Target, the Enterobacteriaceae type IV secretion protein Rhs (possibly a single domain of it): MTMHREPGGERYYYTWAWFEGPDDAAWRVTGHHTDSGEQYRLDWNLAERSLCVTDSLGRTRCHWWDAQGLVTAYRDEAGQMTTFPLER

Starting nanobody (VHH): QVQLQESGGGLVQAGGSLRLSCAASGNTDSIYPMGWYRQAPGKEREFVAGIFDDVNPHYADSVKGRFTISRDNAKNTVYLQMNSLKPEDTAVYYCAVTVPSPRSPYEIKTYWGQGTQVTVSS

In silico complex, binder last:
Amino acid sequence: MTMHREPGGERYYYTWAWFEGPDDAAWRVTGHHTDSGEQYRLDWNLAERSLCVTDSLGRTRCHWWDAQGLVTAYRDEAGQMTTFPLER
Amino acid sequence: QVQLQESGGGLVQAGGSLRLSCAASGNTDSIYPMGWYRQAPGKEREFVAGIFDDVNPHYADSVKGRFTISRDNAKNTVYLQMNSLKPEDTAVYYCAVTVPSPRSPYEIKTYWGQGTQVTVSS
């Protein structure tokens, strides 16, 4: 677990895991919480090139990217999808 | 704000050994993932070894069994012990550290050293 302190004393905590995907291999954050009680879970799916972030209230938002790392879609906590056209 | 200082590169004969060091300074109040990458002329930069803490290292297949990554948390320094060196290990070796954003946990910043040359002669 990594802890990071901002000026003013707020502490931020991170959990990490090692991921090997089609594009790279890297350490990625899988969890984040603060002293104030905010909590987030990060669910990476590298085969689908997606990340979903779920907060402590169970609200989830997701985004997707292409093989070049450009974001192609986003789904907000209300379930509304936004897509970004590729000019190719 | 993180600064990386690499050292330990040089010229060595095949079969020899070198030890690279990378000291991190700045926003280093905690343990962050650190690692080594290398780039040979005409090739893309490739992962060599990475370590989050002193118990969980990862290696590229091409260096497993020959290279060992370790860290000294008191000095915020990571080491790469390179044994049984081969001419194909010749490259510029870069140290890297990954620092997460406090308010955007999926936004990370990677800081890179300036690189140190390793040359392995046959």

The site lay almost entirely on target β-strands. It comprised an aromatic patch (Tyr14, Trp16, Trp18, Trp27), the N-terminal stretch from Met1 to Glu6, and a largely hydrophobic area around Tyr40, Leu42 and Trp44. The binder covered the tryptophans with Pro33 of CDR1, framework Phe47, Phe52 and His58 of CDR2, and Thr98 of CDR3. Numbering is sequential along each chain, not by an antibody scheme. All structures and binding changes were computed, not measured.

The first step, P33M+R103Y, sharply reduced predicted binding. Binder Pro33 had rested against target Trp16 and Trp27, while Arg103 in CDR3 had no stable partner. The variant could not be placed reliably. A long methionine may have fitted poorly where the compact proline ring sat, although the two edits were not separated.

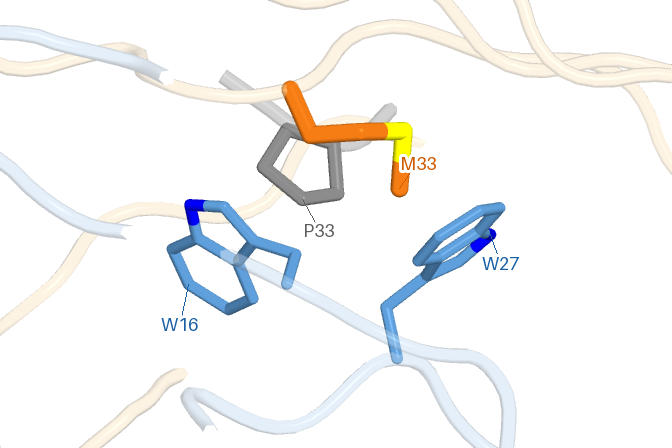
P33M beside target Trp16 and Trp27, with the old side chain in gray, the new one in orange and target residues in blue. Here and below, any dashes link polar atoms that lie close in one sampled model; the text counts only contacts that most of the models share.

T98Y+P100D, also made on the starting design, lowered predicted affinity. In CDR3, Thr98 had touched target Trp16, and Pro100 had lain against Tyr14 and Trp16. No dependable complex emerged. Crowding by the tyrosine and an aspartate charge against aromatic rings were both plausible causes.

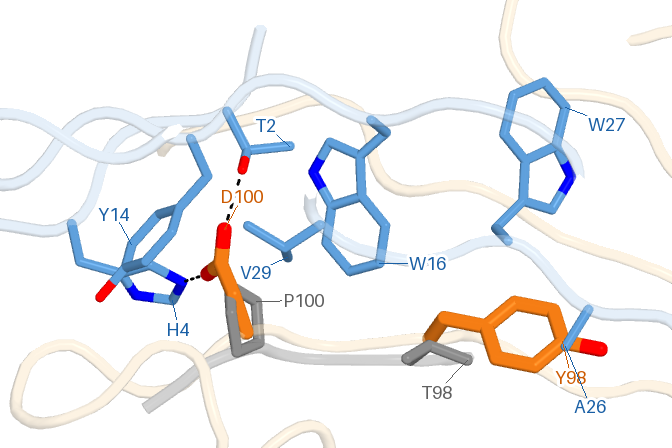
T98Y+P100D with nearby target residues, including Tyr14, Trp16 and Trp27.

V55G+T98L improved predicted binding and became the current lead. Binder position 55 made no lasting contact before or after. Leu98 kept the contact with target Trp16, and its larger, nonpolar side chain probably suited the indole better than threonine had. Elsewhere, binder Tyr106 gained target Trp44 and binder Ile108 gained Trp16, while binder Pro105 left Leu42.

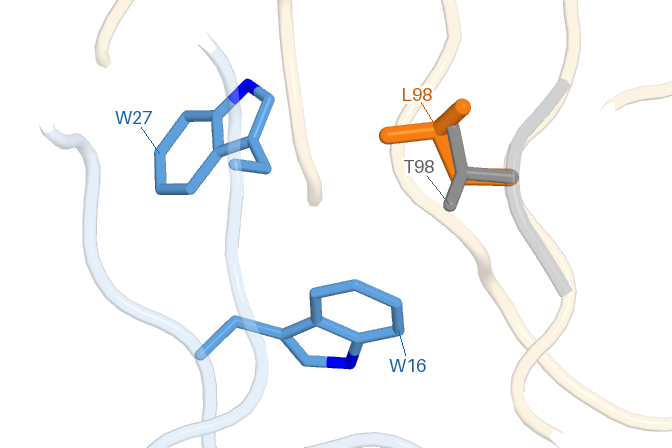
T98L next to target Trp16 and Trp27.

With G50F+F52R, the binder was predicted to bind much more weakly than the current lead. In CDR2, Gly50 had only grazed target Trp27, whereas Phe52 had spanned Met1, Trp16 and Trp27. The variant had no trustworthy placement, so a clash from the new ring or a poorly accommodated arginine remained conjecture.

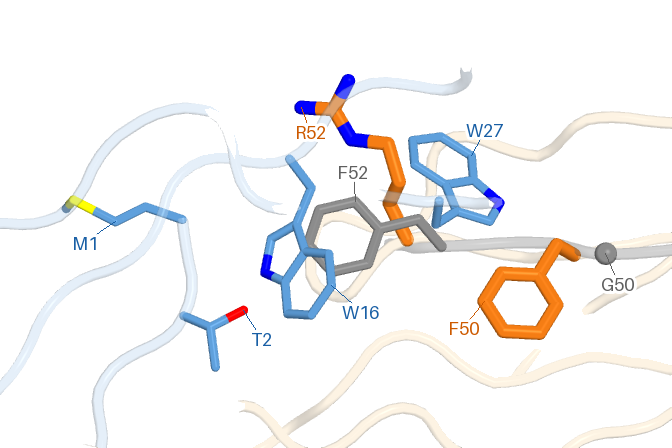
G50F+F52R among target Met1, Thr2, Trp16 and Trp27.

The predicted effect of P33K+D53V was strongly negative. Binder Asp53 had merely brushed target Met1, but Pro33 had sat against Trp16 and Trp27, where a flexible, charged lysine would likely be a poor substitute. The new arrangement was too uncertain to confirm this.

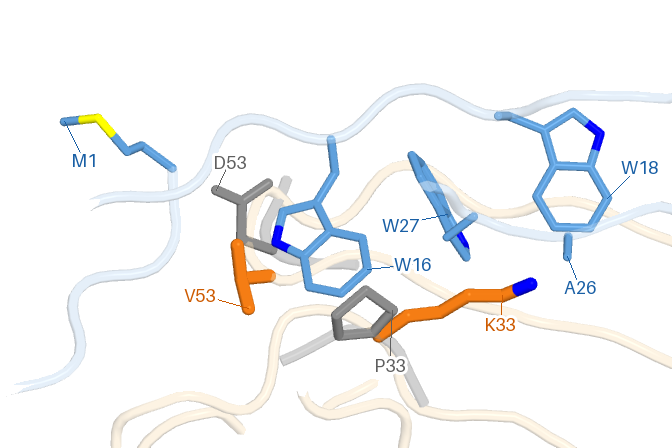
P33K+D53V laid onto the earlier design's pose, with target residues including Met1, Trp16 and Trp27.

D53G+I108L was predicted to diminish binding. Binder Leu108 met target Trp16 as isoleucine had. Gly53 gave up the faint contact with target Met1, and the backbone of binder Ile31 lost a hydrogen bond to target Thr2, suggesting a looser hold on the N-terminus.

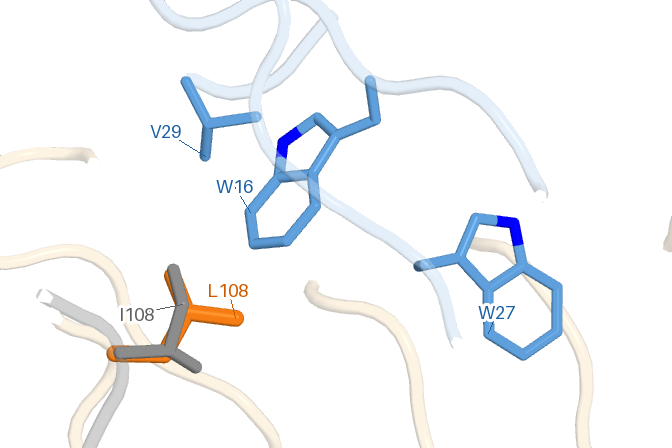
I108L near target Trp16, Trp27 and Val29.

F52D+H58E left predicted binding essentially unchanged and was not kept. Binder Asp52 retained target Trp27 but lost Met1 and Trp16. Binder Glu58 still lay against Trp18 and Trp27, but it lacked histidine's hydrogen bond to Trp18 and sat near the like charge of target Glu20. New contacts from binder Asp53, touching Met1 and hydrogen bonding to Thr2, may have offset these costs.

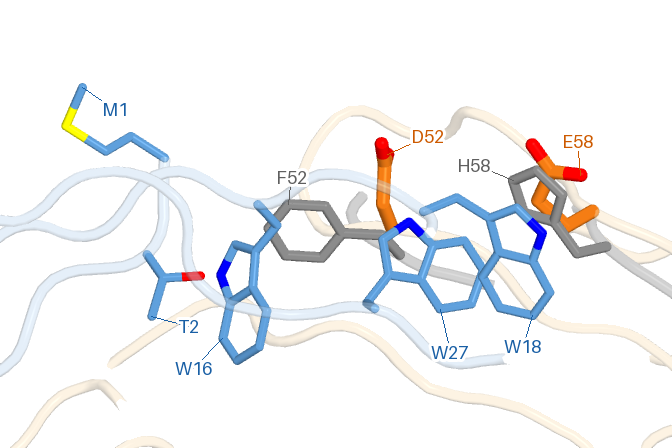
F52D+H58E with target Met1, Thr2, Trp16, Trp18 and Trp27.

Y106G+I108T gave higher predicted affinity, and both edits were carried forward. Binder Tyr106 had leaned on target Leu42, Trp44 and Leu51, an area that glycine only skimmed, while Thr108 kept the Trp16 contact. Binder Pro105 shifted from target Tyr14 to Tyr40, Ser101 lost its backbone hydrogen bond to target Tyr14, and Ser30 its packing against target Met3. These changes, mostly losses, did not explain the result; glycine may have let CDR3 settle more comfortably.

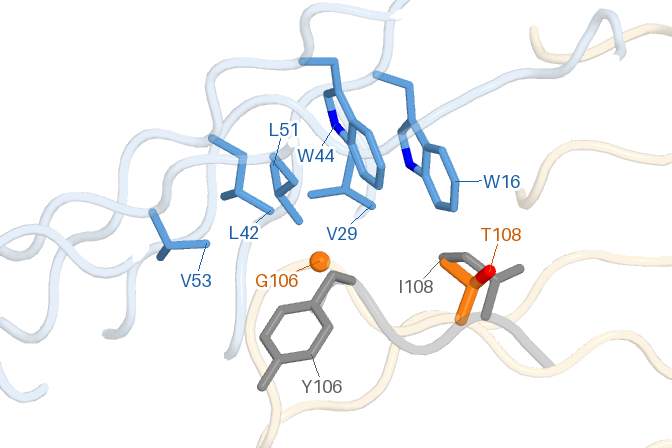
Y106G+I108T with target residues including Trp16, Leu42, Trp44 and Leu51.

In the next step, L98Y+P100R+P102L greatly reduced predicted binding. These CDR3 residues had all faced target aromatics: Leu98 met Trp16 and Trp27, Pro100 met Tyr14 and Trp16, and Pro102 met Tyr12 while its backbone hydrogen bonded to His32. No reliable binding mode was found. Larger side chains and the loss of proline rigidity could both have spoiled the fit.

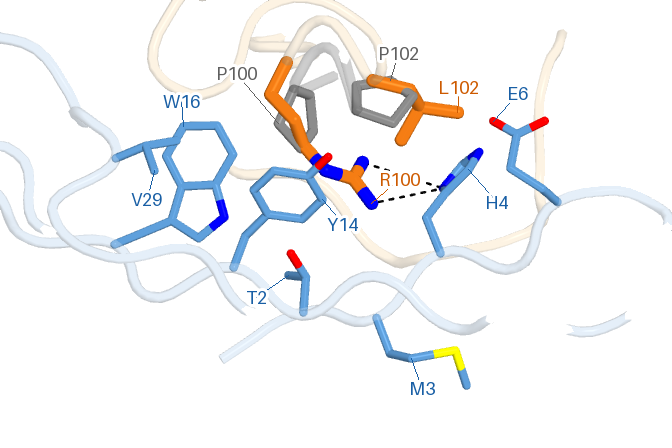
P100R+P102L with target residues including His4, Glu6, Tyr14 and Trp16.

F52D+H58E+E107V had a roughly neutral predicted effect, so the current lead stayed. Binder position 107 had no consistent contact in either form. Much as before, binder Asp52 lost target Trp16, and Glu58 lost the hydrogen bond to Trp18 and approached target Glu20. Binder Asp53 perhaps compensated by bonding to the backbone of target Met1 and Thr2.

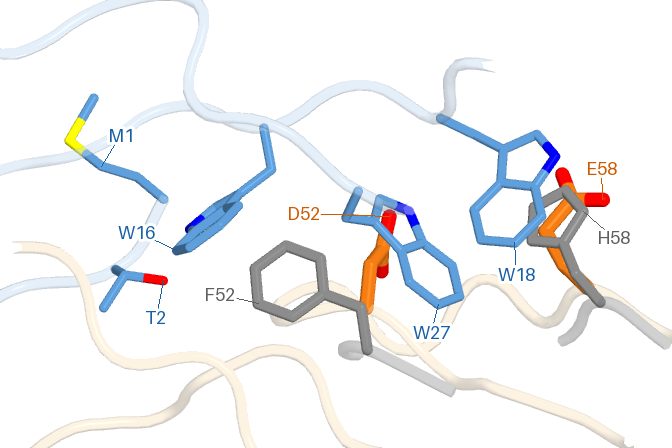
F52D+H58E beside target Trp16, Trp18, Trp27 and the N-terminal Met1 and Thr2.

Predicted affinity was lower with Y32T+P100A. Binder Tyr32 had touched target Thr2 and hydrogen bonded to His4. The shorter threonine bonded to Thr2 instead and also met Trp16. Binder Ala100 retained target Tyr14 and Trp16, and Pro105 gained target Leu42. The cost may have come from the missing His4 bond or from alanine's smaller surface and greater flexibility.

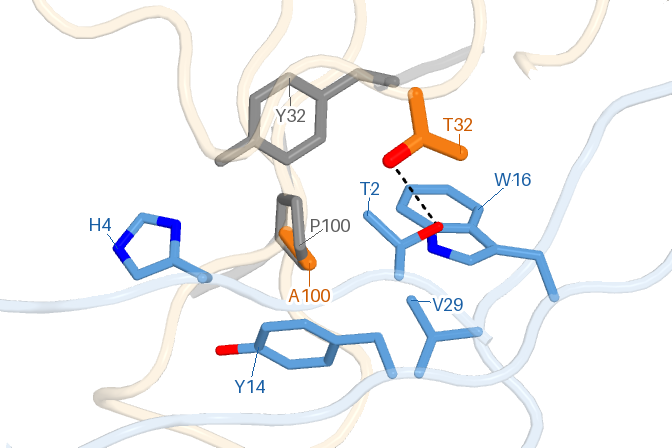
Y32T+P100A with target Thr2, His4, Tyr14, Trp16 and Val29.

G50S+I51T+F52M was predicted to bind about as tightly as the current lead and was not retained. In CDR2, Ser50 touched target Trp18 and hydrogen bonded to Trp27, position 51 stayed marginal, and Met52 covered Trp16 and Trp27 while adding Thr2. Binder Asn56 and Pro105 also gained target Trp27 and Leu42, respectively. Extra contacts thus did not guarantee a better prediction.

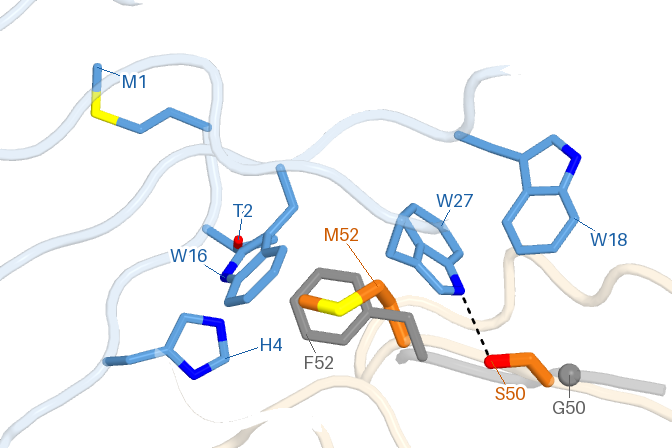
G50S+F52M with target residues including Thr2, Trp16, Trp18 and Trp27.

T28D+F52D+P57T was predicted to boost binding and became the current lead. Binder Asp28 hydrogen bonded to target His4, where threonine had lacked a regular partner, and position 57 remained uninvolved. Binder Asp52 lost target Trp16 but hydrogen bonded to Trp27, presumably through the indole NH. Binder Asp53 again engaged the backbone of target Met1 and Thr2, while Thr108 left Trp16. Since F52D had appeared in neutral combinations, Asp28 was a plausible contributor, though it was never tested alone.

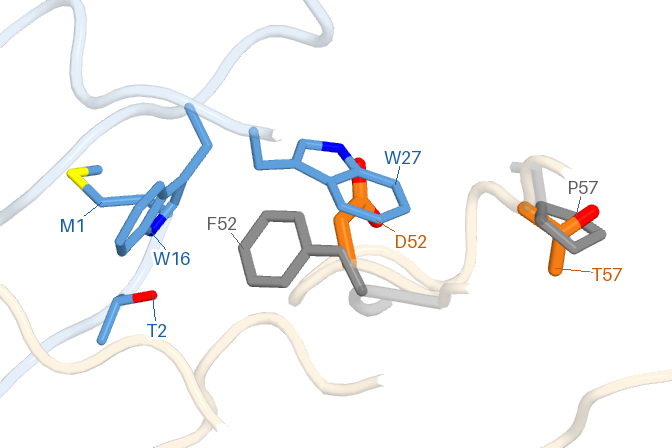
F52D+P57T with target Met1, Thr2, Trp16 and Trp27.

I51F+L98E made predicted affinity much lower. Binder position 51 still hardly reached target Trp27. Binder Glu98 kept Trp16 but lost Trp27, and Thr108 regained Trp16. The likeliest penalty was that of stripping water from a carboxylate in a spot that had suited leucine.

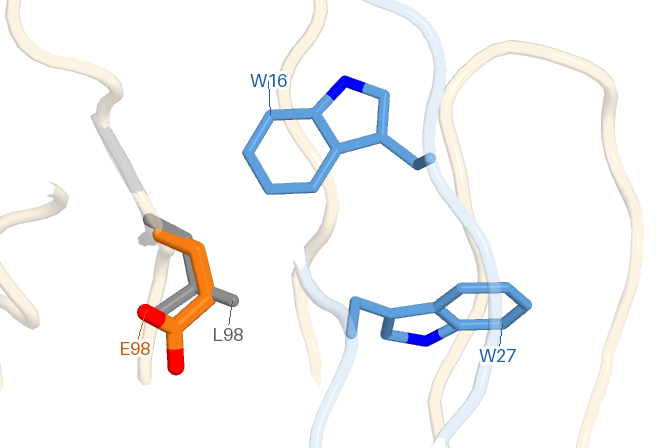
L98E beside target Trp16 and Trp27.

G50A+N56R+H58F had a large negative predicted effect, which the contacts did not explain. Binder Ala50 and Phe58 both lay against target Trp18 and Trp27. Binder Arg56 met Trp27 and hydrogen bonded to the backbone of Trp16, and binder Thr108 also reached Trp16. Strain or partial burial of the arginine might have outweighed these additions.

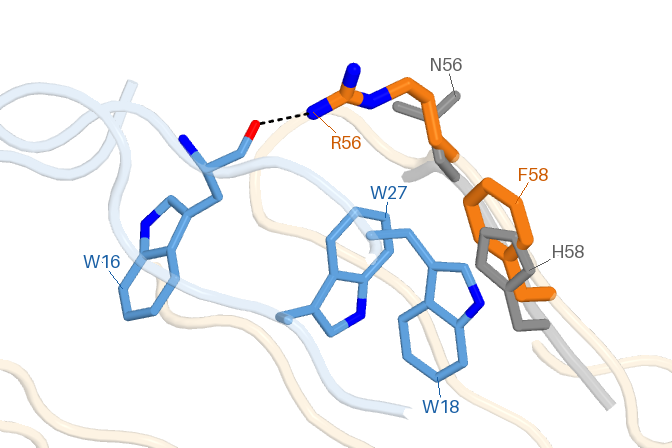
N56R+H58F near target Trp16, Trp18 and Trp27.

P33M+D53M+P105V was predicted to bind far more weakly. Binder Met33 kept target Trp27 but lost Trp16, and Met53 could not reproduce aspartate's hydrogen bonds to the backbone of target Met1 and Thr2. Binder Ser30, Ile31 and Asp54 lost their bonds to the N-terminal stretch too. Binder Val105 kept target Tyr40 and exchanged His32 for Leu42 and Val53. Scattered packing gains elsewhere apparently could not make up for the losses.

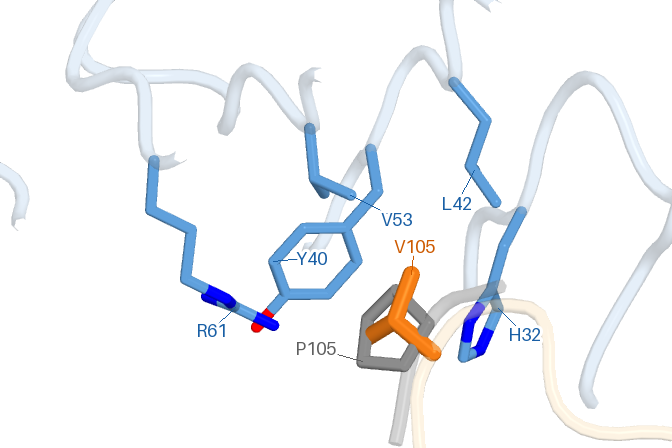
P105V among target His32, Tyr40, Leu42, Val53 and Arg61.

Predicted binding was heavily reduced by P33A+L98A. Binder Ala33 still touched target Trp16 and Trp27, but Ala98 reached only Trp16. Binder Ser30 and Asp53 gained hydrogen bonds to target His4 and Thr2, respectively, which suggested that polar additions could not replace nonpolar coverage of the tryptophans.

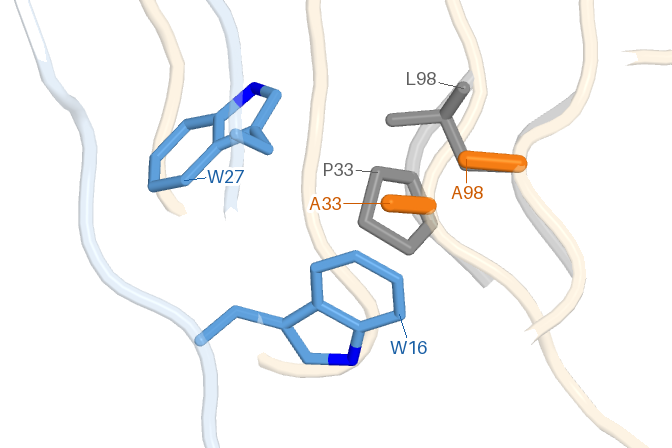
P33A+L98A against target Trp16 and Trp27.

P33L+G106A was predicted to diminish binding greatly. Binder Leu33 kept target Trp16 and Trp27, and Ala106 settled against target Trp44. CDR1, however, changed partners: binder Asp29 and Ser30 engaged target Arg5, and Ile31 paired with the Met3 backbone, while the earlier links from binder Ser30, Ile31 and Tyr32 to target Met3 and Thr2 disappeared. Replacing the proline may have shifted the loop along the strand.

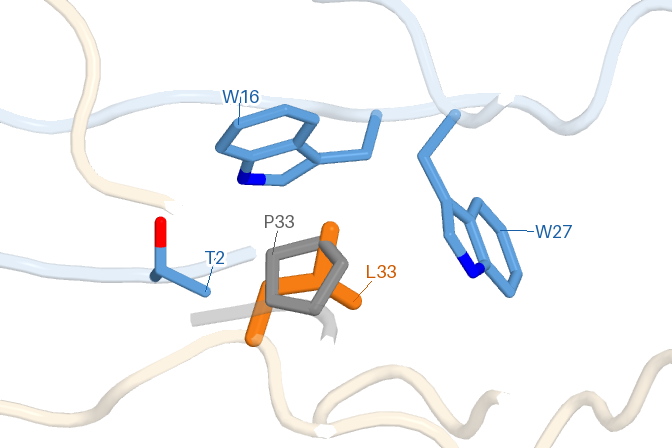
P33L with target Thr2, Trp16 and Trp27.

The best design came from step 13 and carried T28D+F52D+V55G+P57T+T98L+Y106G+I108T. It was predicted to bind much more tightly than the starting nanobody, with a confidently modelled interface.

Final sequence: QVQLQESGGGLVQAGGSLRLSCAASGNDDSIYPMGWYRQAPGKEREFVAGIDDDGNTHYADSVKGRFTISRDNAKNTVYLQMNSLKPEDTAVYYCAVLVPSPRSPGETKTYWGQGTQVTVSS

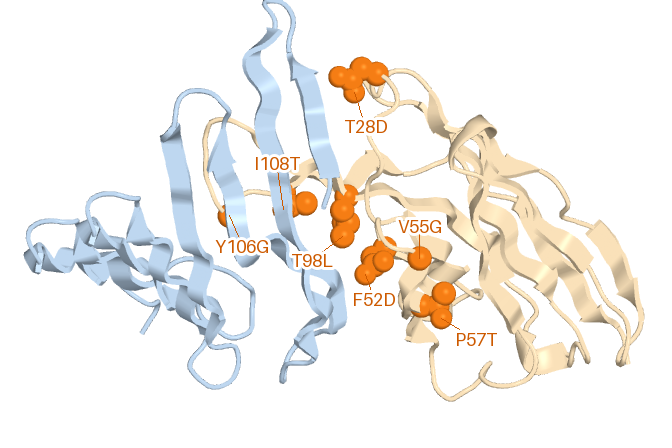
The whole final complex, with the target in pale blue, the binder in pale orange and side chains that differ from the start as orange spheres.

Overall, the predictions favored close nonpolar coverage of target Tyr14, Trp16 and Trp27 by binder Pro33, Leu98 and Pro100. Every variant that replaced one of these fared worse, although always alongside other edits. Binder Phe47 and His58 covered target Trp18. Further along CDR3, Pro102 and Pro105 met target Tyr12, His32 and Tyr40, Arg103 formed a salt bridge with target Glu6, and position 106 needed no large side chain.

Around that core, the predictions favored hydrogen-bonding groups: binder Asp28 and Tyr32 for target His4, and binder Ser30, Asp53, Asp54 and the Ile31 backbone for target Met1 to Met3. Binder position 52 tolerated phenylalanine, methionine or aspartate in the combinations tried. The changes to avoid, as far as combined edits could show, were replacing the binder's prolines at 33 and 100, putting a charged, tiny or bulky aromatic residue at 98, removing Asp53, and bringing lysine or arginine against the target's tryptophans.